Mutating a minibinder against a Clostridium AcrR family regulator

Target, an AcrR family DNA-binding transcriptional regulator from Clostridium: MNKIDLRKNIKRKKLLQAAAKVISTKGYNDSSIKDITEKAQISVGSFYSYFSNKEDVLLALYDEIANMHFEMAKIVSSNCEVTGAKRLACIISSLVYVQAKNPELVLILLLKTISINERFENKHKEIINTIKNVVMPIFEGMKKNNLIEIIDVEVAAISFIYSINGVMLSYIMDENKKDIEDVAFNIAIYNLNALKMKFDIEEIQIYIRNLYKKNYFEKFINEVCE

Starting binder, 93 residues: MSFAEQTNKLDPKERKKFLNEKFDELMDAYRKRVEEKREKGDKKAEEFASLAGKILAALYAWQLMSLFGLLDDEEVAQKLDVQKRVLDELLKN

A model of the two together, with the target as the first chain:
């Protein structure tokens, strides 16, 4: 990647971050390109070098949300020396961390854009289906290897996705926030039980608390947000 | 030289790193192509982005399965060889 492409990626990223903040706060219809460019400290003319319109920005935000989750899962799985229930708990904790660090993106995906128009509704369905199509083969492989016990792999995958998304949406909107490591622990235990994995609950709790205490995921977050 | 042939020449301990790097290279190639089409204003850029997204999802799934020990290195290398051929065909057009 040459220097021109690198600088273009930085400005594009700034515009996406600004758009996430503006749209999550004001809503899509009440947000303007000028609101976004002022927030990003980028000219309106420069905006059109990256996006044709506000709609294209929102579509790119949906892709960004999915990519952040996949990249975090990949990086954590590549650096994680644990297996079984601890590995899944680590991945869940990393996804909770991504969402906690990016509340605007969570609000946009799950709340602020649900009924704007058919194009955005179809994109939302596409993103959820894309995530499901990553999770389902993994759960199928785990089932074949007797690591989990489930009847319907698709329902298990959907439940896994929405247990994280639902709890984290509630967490982000709650004025009296719980400790994030406790939220991650309870999401992990819910899913480990639903998948009938064998685990020691105190061992999982200590493991997750240590991940957060050591800021284990922070070293990866910049690579994920790029 | 195919990824399967390259993988077989490596010490088993080095195979996971090699394959993981090849997943990343293929993913980056698809992402770069999507961005190139968008920057050029290609009318089919979003259609290609949708196709690339499905391929990227499959690559992520296989990479995670490999990292979880759910696929052996030979299976992974064969999947990567197929996807390399798919990418090469898409880049011709």
């Amino acid at each position: 990647m040459n220097k021109i492409d690198l600088r273009k990626n930085i400005k594009r990223k700034k515009l996406l971050q600004a758009a996430a903040k503006v749209i999550s706060t004001k809503g899509y219809n009440d947000s303007s390109i000028k609101d976004i460019t002022e927030k990003a400290q980028i000219s309106v003319g420069s905006f059109y070098s990256y996006f044709s319109n506000k709609e294209d920005v929102l579509l790119a935000l949906y892709d960004e949300i999915a990519n952040m989750h996949f990249e975090m899962a990949k990086i954590v799985s590549s650096n994680c020396e644990v297996t079984g229930a601890k590995r899944l708990a680590c991945i869940i904790s990393s996804l909770v961390y991504v969402q906690a660090k990016n509340p605007e993106l969570v609000l946009i995906l799950l709340l602020k854009t649900i009924s704007i128009n058919e194009r955005f509704e179809n994109k939302h369905k596409e993103i959820i289906n894309t995530i499901k199509n990553v999770v389902m083969p993994i759960f199928e492989g785990m089932k074949k290897n007797n690591l989990i016990e489930i009847i319907d792999v698709e329902v298990a995958a959907i439940s896994f996705i929405y247990s994280i998304n639902g709890v984290m949406l509630s967490y982000i909107m709650d004025e009296n926030k719980k400790d994030i490591e406790d939220v991650a622990f309870n999401i992990a235990i819910y899913n480990l039980n639903a998948l009938k994995m064998k685990f020691d609950i105190e061992e999982i709790q200590i493991y997750i608390r240590n991940l957060y205490k050591k800021n284990y995921f922070e070293k990866f977050i910049n690579e994920v947000c790029e | 030289m195919s990824f399967a042939e390259q993988t077989n020449k490596l010490d088993p301990k080095e195979r996971k790193k090699f394959l993981n790097e090849k997943f990343d290279e293929l993913m980056d190639a698809y992402r770069k192509r999507v961005e190139e089409k968008r920057e050029k204003g290609d009318k089919k850029a979003e259609e290609f982005a949708s196709l690339a997204g499905k391929i990227l999802a499959a690559l992520y799934a296989w990479q995670l399965m490999s990292l979880f020990g759910l696929l052996d290195d030979e299976e992974v290398a064969q999947k990567l060889d197929v996807q390399k051929r798919v990418l090469d065909e898409l880049l011709k057009n």

The site was mostly helical. The binder's third helix lay against a hydrophobic patch including target Phe70, Ile91, Val134, Pro137 and Ile138, bordered by the target's charged Glu71, Lys74 and Glu126. All structures and binding effects here were computed predictions, not measurements.

1. The first candidate combined p.Arg31Asp + p.Ser50Met + p.Ala57Arg + p.Leu64His. Binder Arg31 had formed a salt bridge with target Glu71, and Leu64 had rested on target Ala73 and Ile138. Ser50 had grazed target Glu126, and Ala57 target Thr130 and Val134. When these mutations were introduced, the predicted complex was far weaker. No reliable pose emerged, though charge reversal and a polar histidine in the patch were plausible causes.

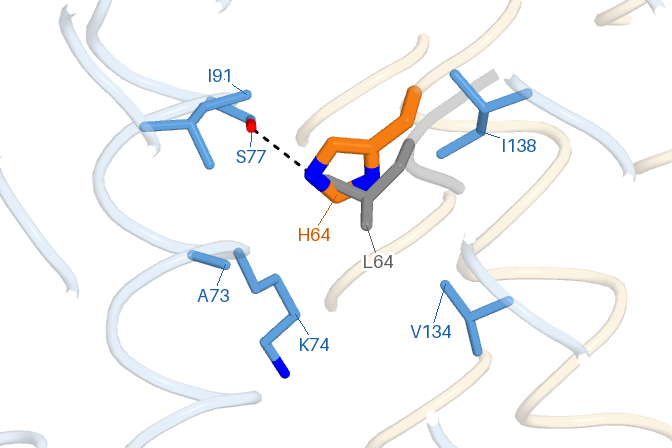
The p.Leu64His mutation near target Ala73 and Ile138, with the old side chain gray, the new one orange and target residues blue. Only one of the repeated predictions is pictured each time, with dashes for its possible hydrogen bonds; the text goes by what most predictions agree on, which may be fewer bonds.

2. In p.Asn20Thr + p.Met65Leu, binder Asn20 had brushed target Ser78, while Met65 had covered target Pro137 and Ile138. With the pair in place, the target was predicted to be held more weakly. Leu65 kept the same partners and binder Ser50 gained a hydrogen bond to target Glu126. Binder Arg38 approached target Lys123, a possible repulsion, but the contacts gave no clear explanation.

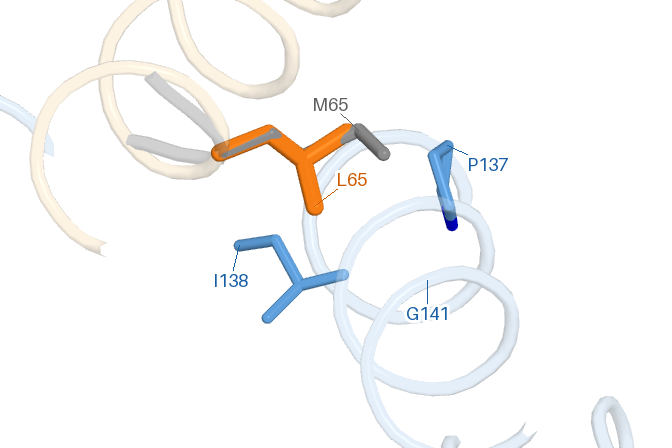
The p.Met65Leu mutation beside target Pro137, Ile138 and Gly141.

3. Next came p.Gly53Ile + p.Tyr60Ile + p.Phe68Met + p.Glu74Gln. Binder Tyr60 had touched target Phe70 and hydrogen-bonded to Glu71, and Phe68 had met target Arg87, Ile91 and Ile138. The others had lacked stable partners. When these went into the binder, predicted affinity rose, making this the running best. Ile53 reached target Glu126 and Thr130, Ile60 met target Phe70 and Val134, and Met68 kept its predecessor's partners. Better nonpolar packing probably outweighed the loss of binder Arg31's salt bridge, though no single mutation could be credited.

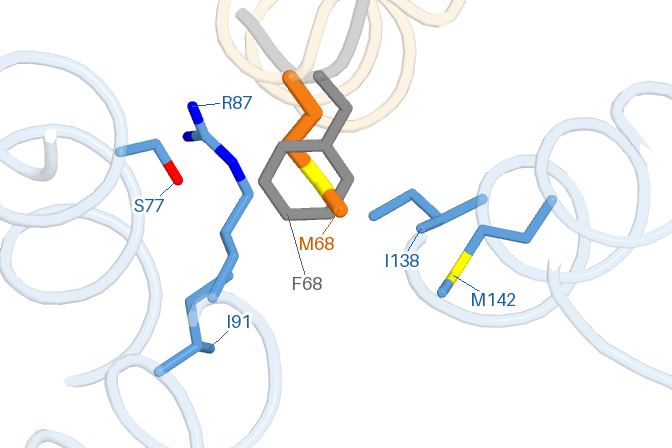
The p.Phe68Met mutation among target Arg87, Ile91 and Ile138.

4. The pair p.Met27Lys + p.Ser50Lys replaced residues with no lasting target contact. When it was applied, modelled binding strengthened, and both mutations were carried forward. Lys27, in helix 2, formed a salt bridge with target Glu71 despite nearby target Lys74, while Lys50 stayed unengaged. Binder Arg38 paired with target Glu126, and Ile53 left target Thr130. Better charge matching at the border likely helped.

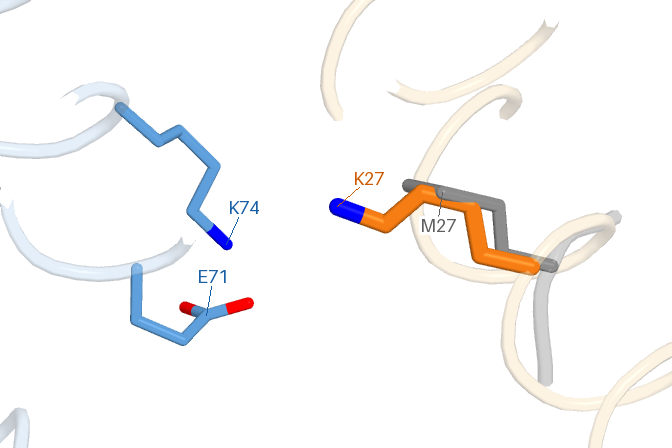
The p.Met27Lys mutation beside target Glu71 and Lys74.

5. In p.Ile60Leu + p.Ala61Tyr, binder Ile60 had lain against target Phe70 and Val134, and Ala61 against target Val134 and Pro137. Carrying both, the binder was predicted to bind far worse than the running best. It could not be placed reliably; tyrosine was perhaps too large for alanine's space.

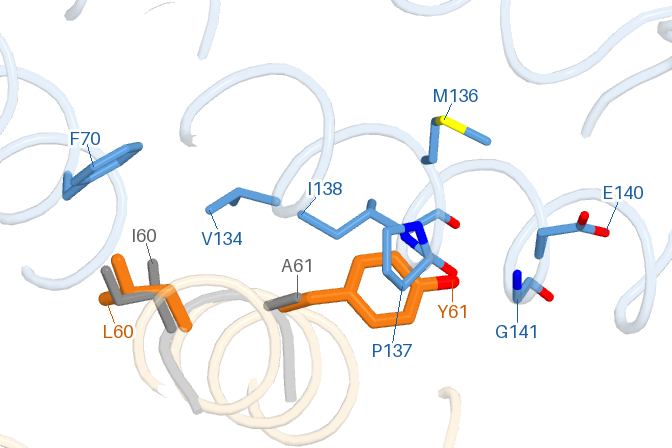
The mutations p.Ile60Leu + p.Ala61Tyr, overlaid on the earlier pose near target Phe70, Val134 and Pro137.

6. With p.Ile53Leu + p.Leu67Arg, the old Ile53 had touched target Glu126, and Leu67 target Lys74, Ser77 and Ser78. Against the target, this candidate was computed to perform far worse than the running best. Leu53 kept its partner and Arg67 hydrogen-bonded to target Ser78, but binder Met68 lost target Arg87 and binder Leu70 lost target Met142. A long cation near target Lys74 may have unsettled the neighbouring packing.

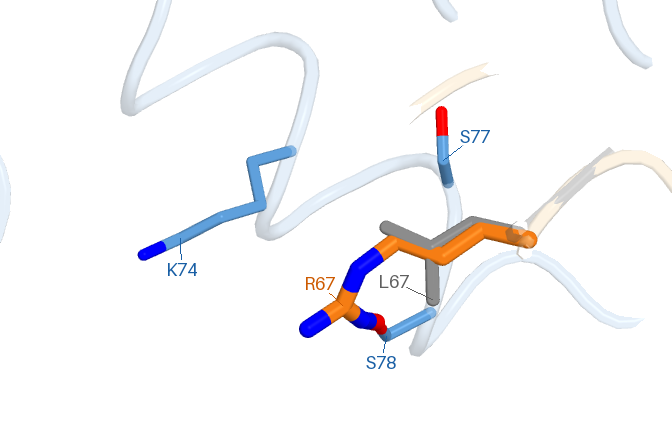
The p.Leu67Arg mutation beside target Lys74, Ser77 and Ser78.

7. The set p.Ile53Asn + p.Leu64Phe + p.Leu67Ile + p.Met68Tyr altered helix 3 residues whose target partners had included Glu126, Ile138, Ser78 and Ile91, respectively. When it was introduced, the modelled complex was far weaker. Asn53 and Tyr68 hydrogen-bonded to target Glu126 and Ser77, and Phe64 touched more of the patch. However, Ile67 retained only target Ser77, and binder Lys27 and Arg38 lost their salt bridges. The bulkier rings possibly shifted the binder.

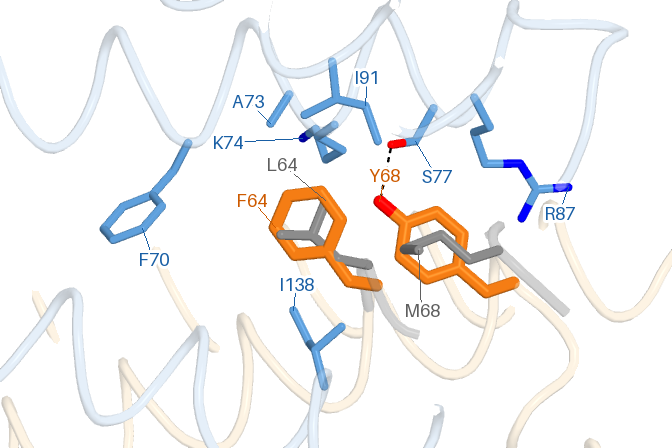
The mutations p.Leu64Phe + p.Met68Tyr among target Ala73, Ser77, Ile91 and Ile138.

8. In p.Ala61Arg + p.Leu64Thr + p.Met65Phe + p.Leu70Ile, the helix 3 residues had covered the patch around target Val134, Pro137 and Ile138. Binder Leu70, in the following loop, had met target Gly141, Met142 and Asn145. With these changes, the target was expected to be held far more weakly. No dependable pose resulted, but crowding and added polarity in the patch were likely problems.

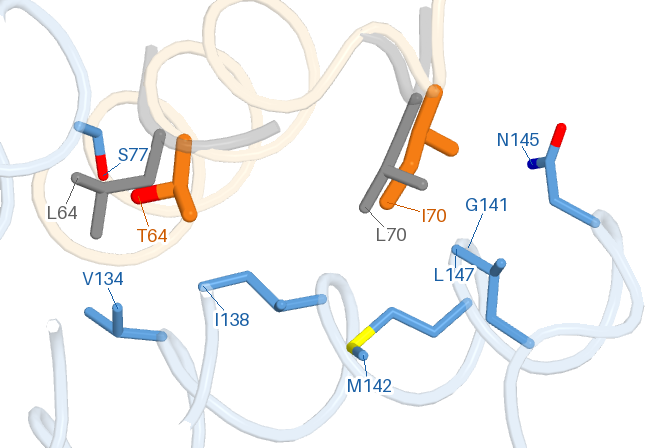
The mutations p.Leu64Thr + p.Leu70Ile, overlaid on the earlier pose near target Ile138, Met142 and Asn145.

9. For p.Asn20Lys + p.Ile53Ser, binder Asn20 had lacked a stable partner, while Ile53 had leaned on target Glu126. When both went in, predicted affinity fell. Lys20 found no partner and Ser53 hydrogen-bonded to target Thr130, while binder Asp24 and Lys27 lost their salt bridges to target Lys74 and Glu71. The new bond apparently could not replace the lost packing and charge pairing.

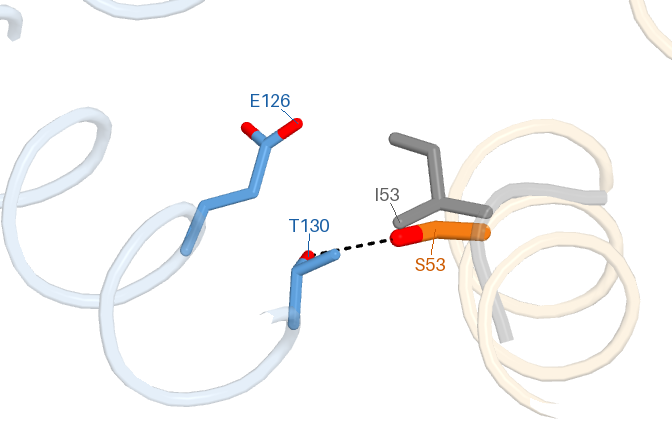
The p.Ile53Ser mutation beside target Glu126 and Thr130.

10. In p.Lys27Asn + p.Leu64Arg, binder Lys27 had paired with target Glu71, and Leu64 had nestled among target Ala73, Lys74 and Ile138. When the pair was applied, computed binding weakened greatly, leaving no trustworthy pose. Burying a charge while removing a salt bridge was a plausible cause.

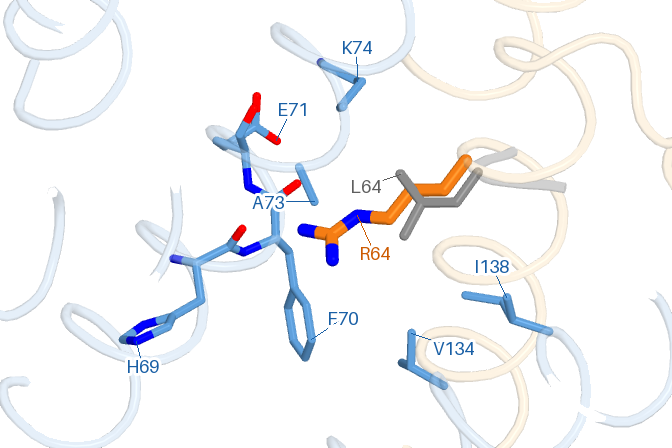
The p.Leu64Arg mutation, overlaid on the earlier pose near target Ala73, Lys74 and Ile138.

11. The pair p.Arg33Leu + p.Val76Ala changed residues in helices 2 and 4 that had made no sustained target contact. Carrying it, the binder was predicted to bind better than the running best, which it replaced. Neither new residue engaged the target, so the contacts did not explain the gain.

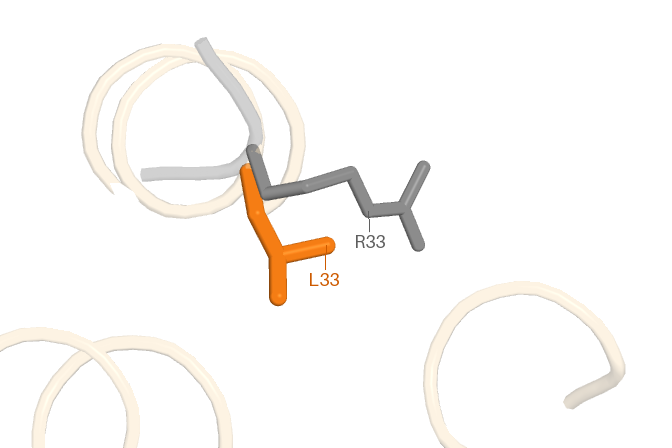
The p.Arg33Leu mutation, with no target residue close enough to draw.

12. In p.Ile53Glu + p.Leu67Phe, binder Ile53 had contacted target Glu126, and Leu67 had spanned target Lys74, Ser77 and Ser78. Against the target, this candidate was predicted to perform worse than the running best. Glu53 sat near the like charge of target Glu126, and Phe67 lost target Lys74. Either could have contributed.

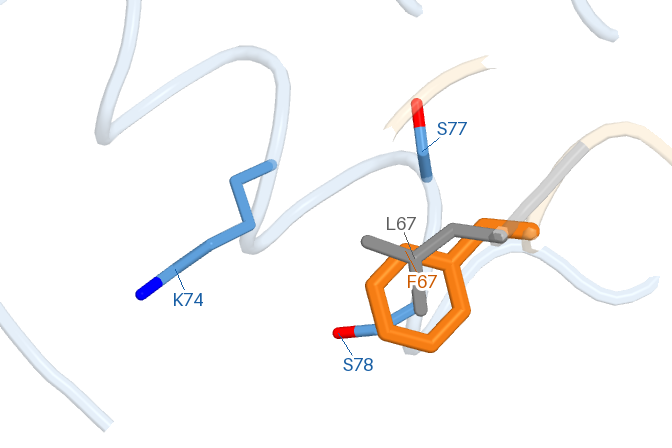
The p.Leu67Phe mutation beside target Lys74, Ser77 and Ser78.

13. With p.Asp24Glu + p.Ile53Val, the old Asp24 had paired with target Lys74, and Ile53 had touched target Glu126. When these were introduced, the predicted complex was about as tight, and the running best stayed. Both contacts survived, although Glu24 approached target Glu71 and binder Lys27 lost its bridge there. Conserved side-chain chemistry probably limited the effect.

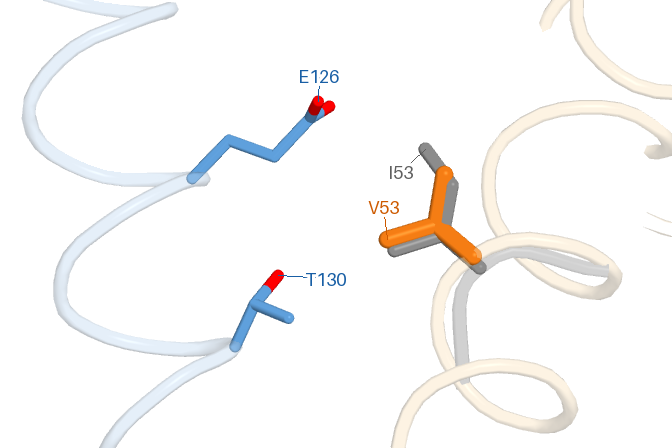
The p.Ile53Val mutation beside target Glu126 and Thr130.

14. In p.Lys27Arg + p.Gln63Glu + p.Leu67Lys + p.Leu70Phe, binder Lys27 had bridged to target Glu71, Gln63 and Leu67 had touched target Lys74, and Leu70 had lain around target Met142. With this set, the target was predicted to be held far more weakly. Lys67 hydrogen-bonded to target Ser78 and binder Phe70 reached target Leu147, but Arg27 lacked the bridge and binder Met68 lost target Ile91. Positive charge at binder position 67 may again have disturbed nearby packing.

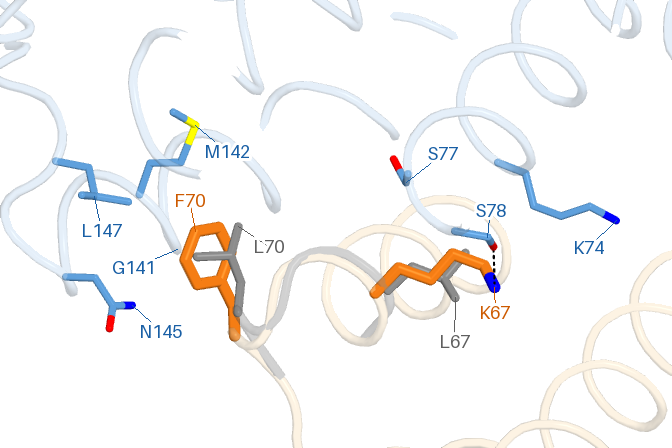
The mutations p.Leu67Lys + p.Leu70Phe near target Lys74, Ser78, Met142 and Leu147.

15. For p.Arg38Ser + p.Ala61Lys, binder Arg38 had paired with target Glu126, and Ala61 had sat against target Val134 and Pro137. When both went in, predicted affinity fell sharply. No reliable pose emerged, as with every candidate that enlarged Ala61, suggesting little room there.

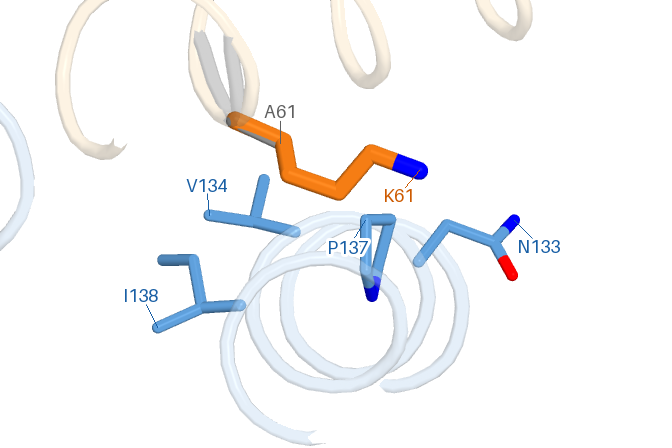
The p.Ala61Lys mutation, overlaid on the earlier pose near target Val134 and Pro137.

Candidate 11 was the best overall, with a confidently modelled interface and far better predicted binding than the start. It carried p.Met27Lys + p.Arg33Leu + p.Ser50Lys + p.Gly53Ile + p.Tyr60Ile + p.Phe68Met + p.Glu74Gln + p.Val76Ala.

Final binder: MSFAEQTNKLDPKERKKFLNEKFDELKDAYRKLVEEKREKGDKKAEEFAKLAIKILAALIAWQLMSLMGLLDDQEAAQKLDVQKRVLDELLKN

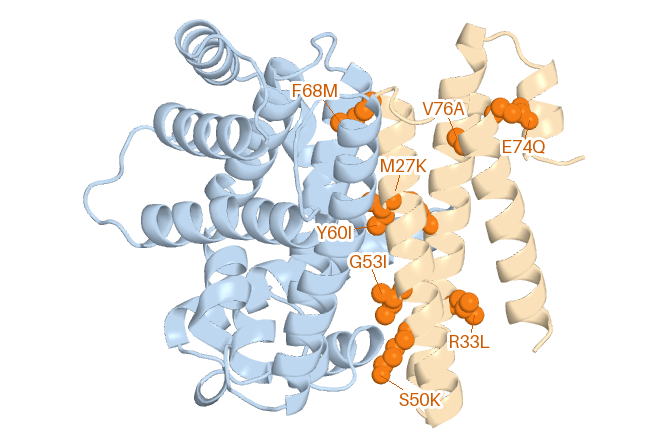
The whole final complex, with the target pale blue, the binder pale orange and side chains differing from the start as orange spheres.

The predictions favored a nonpolar face on binder helix 3: Ile60 on target Phe70 and Val134, a small Ala61 against target Pro137, and Leu64, Met65 and Met68 around target Ile138. Leucine suited binder position 67, beside target Ser77 and Ser78, and position 70, beside target Met142. Isoleucine, or perhaps valine, suited binder position 53, against target Glu126. At the border, they favored complementary charges, pairing binder Asp24, Lys27 and Arg38 with target Lys74, Glu71 and Glu126, respectively.

They disfavored candidates with bulk at binder position 61, polar, charged or aromatic residues at 64, positive charge at 67, or polar residues at 53, even when new hydrogen bonds formed. Because mutations always came in groups, each of these preferences remained an inference.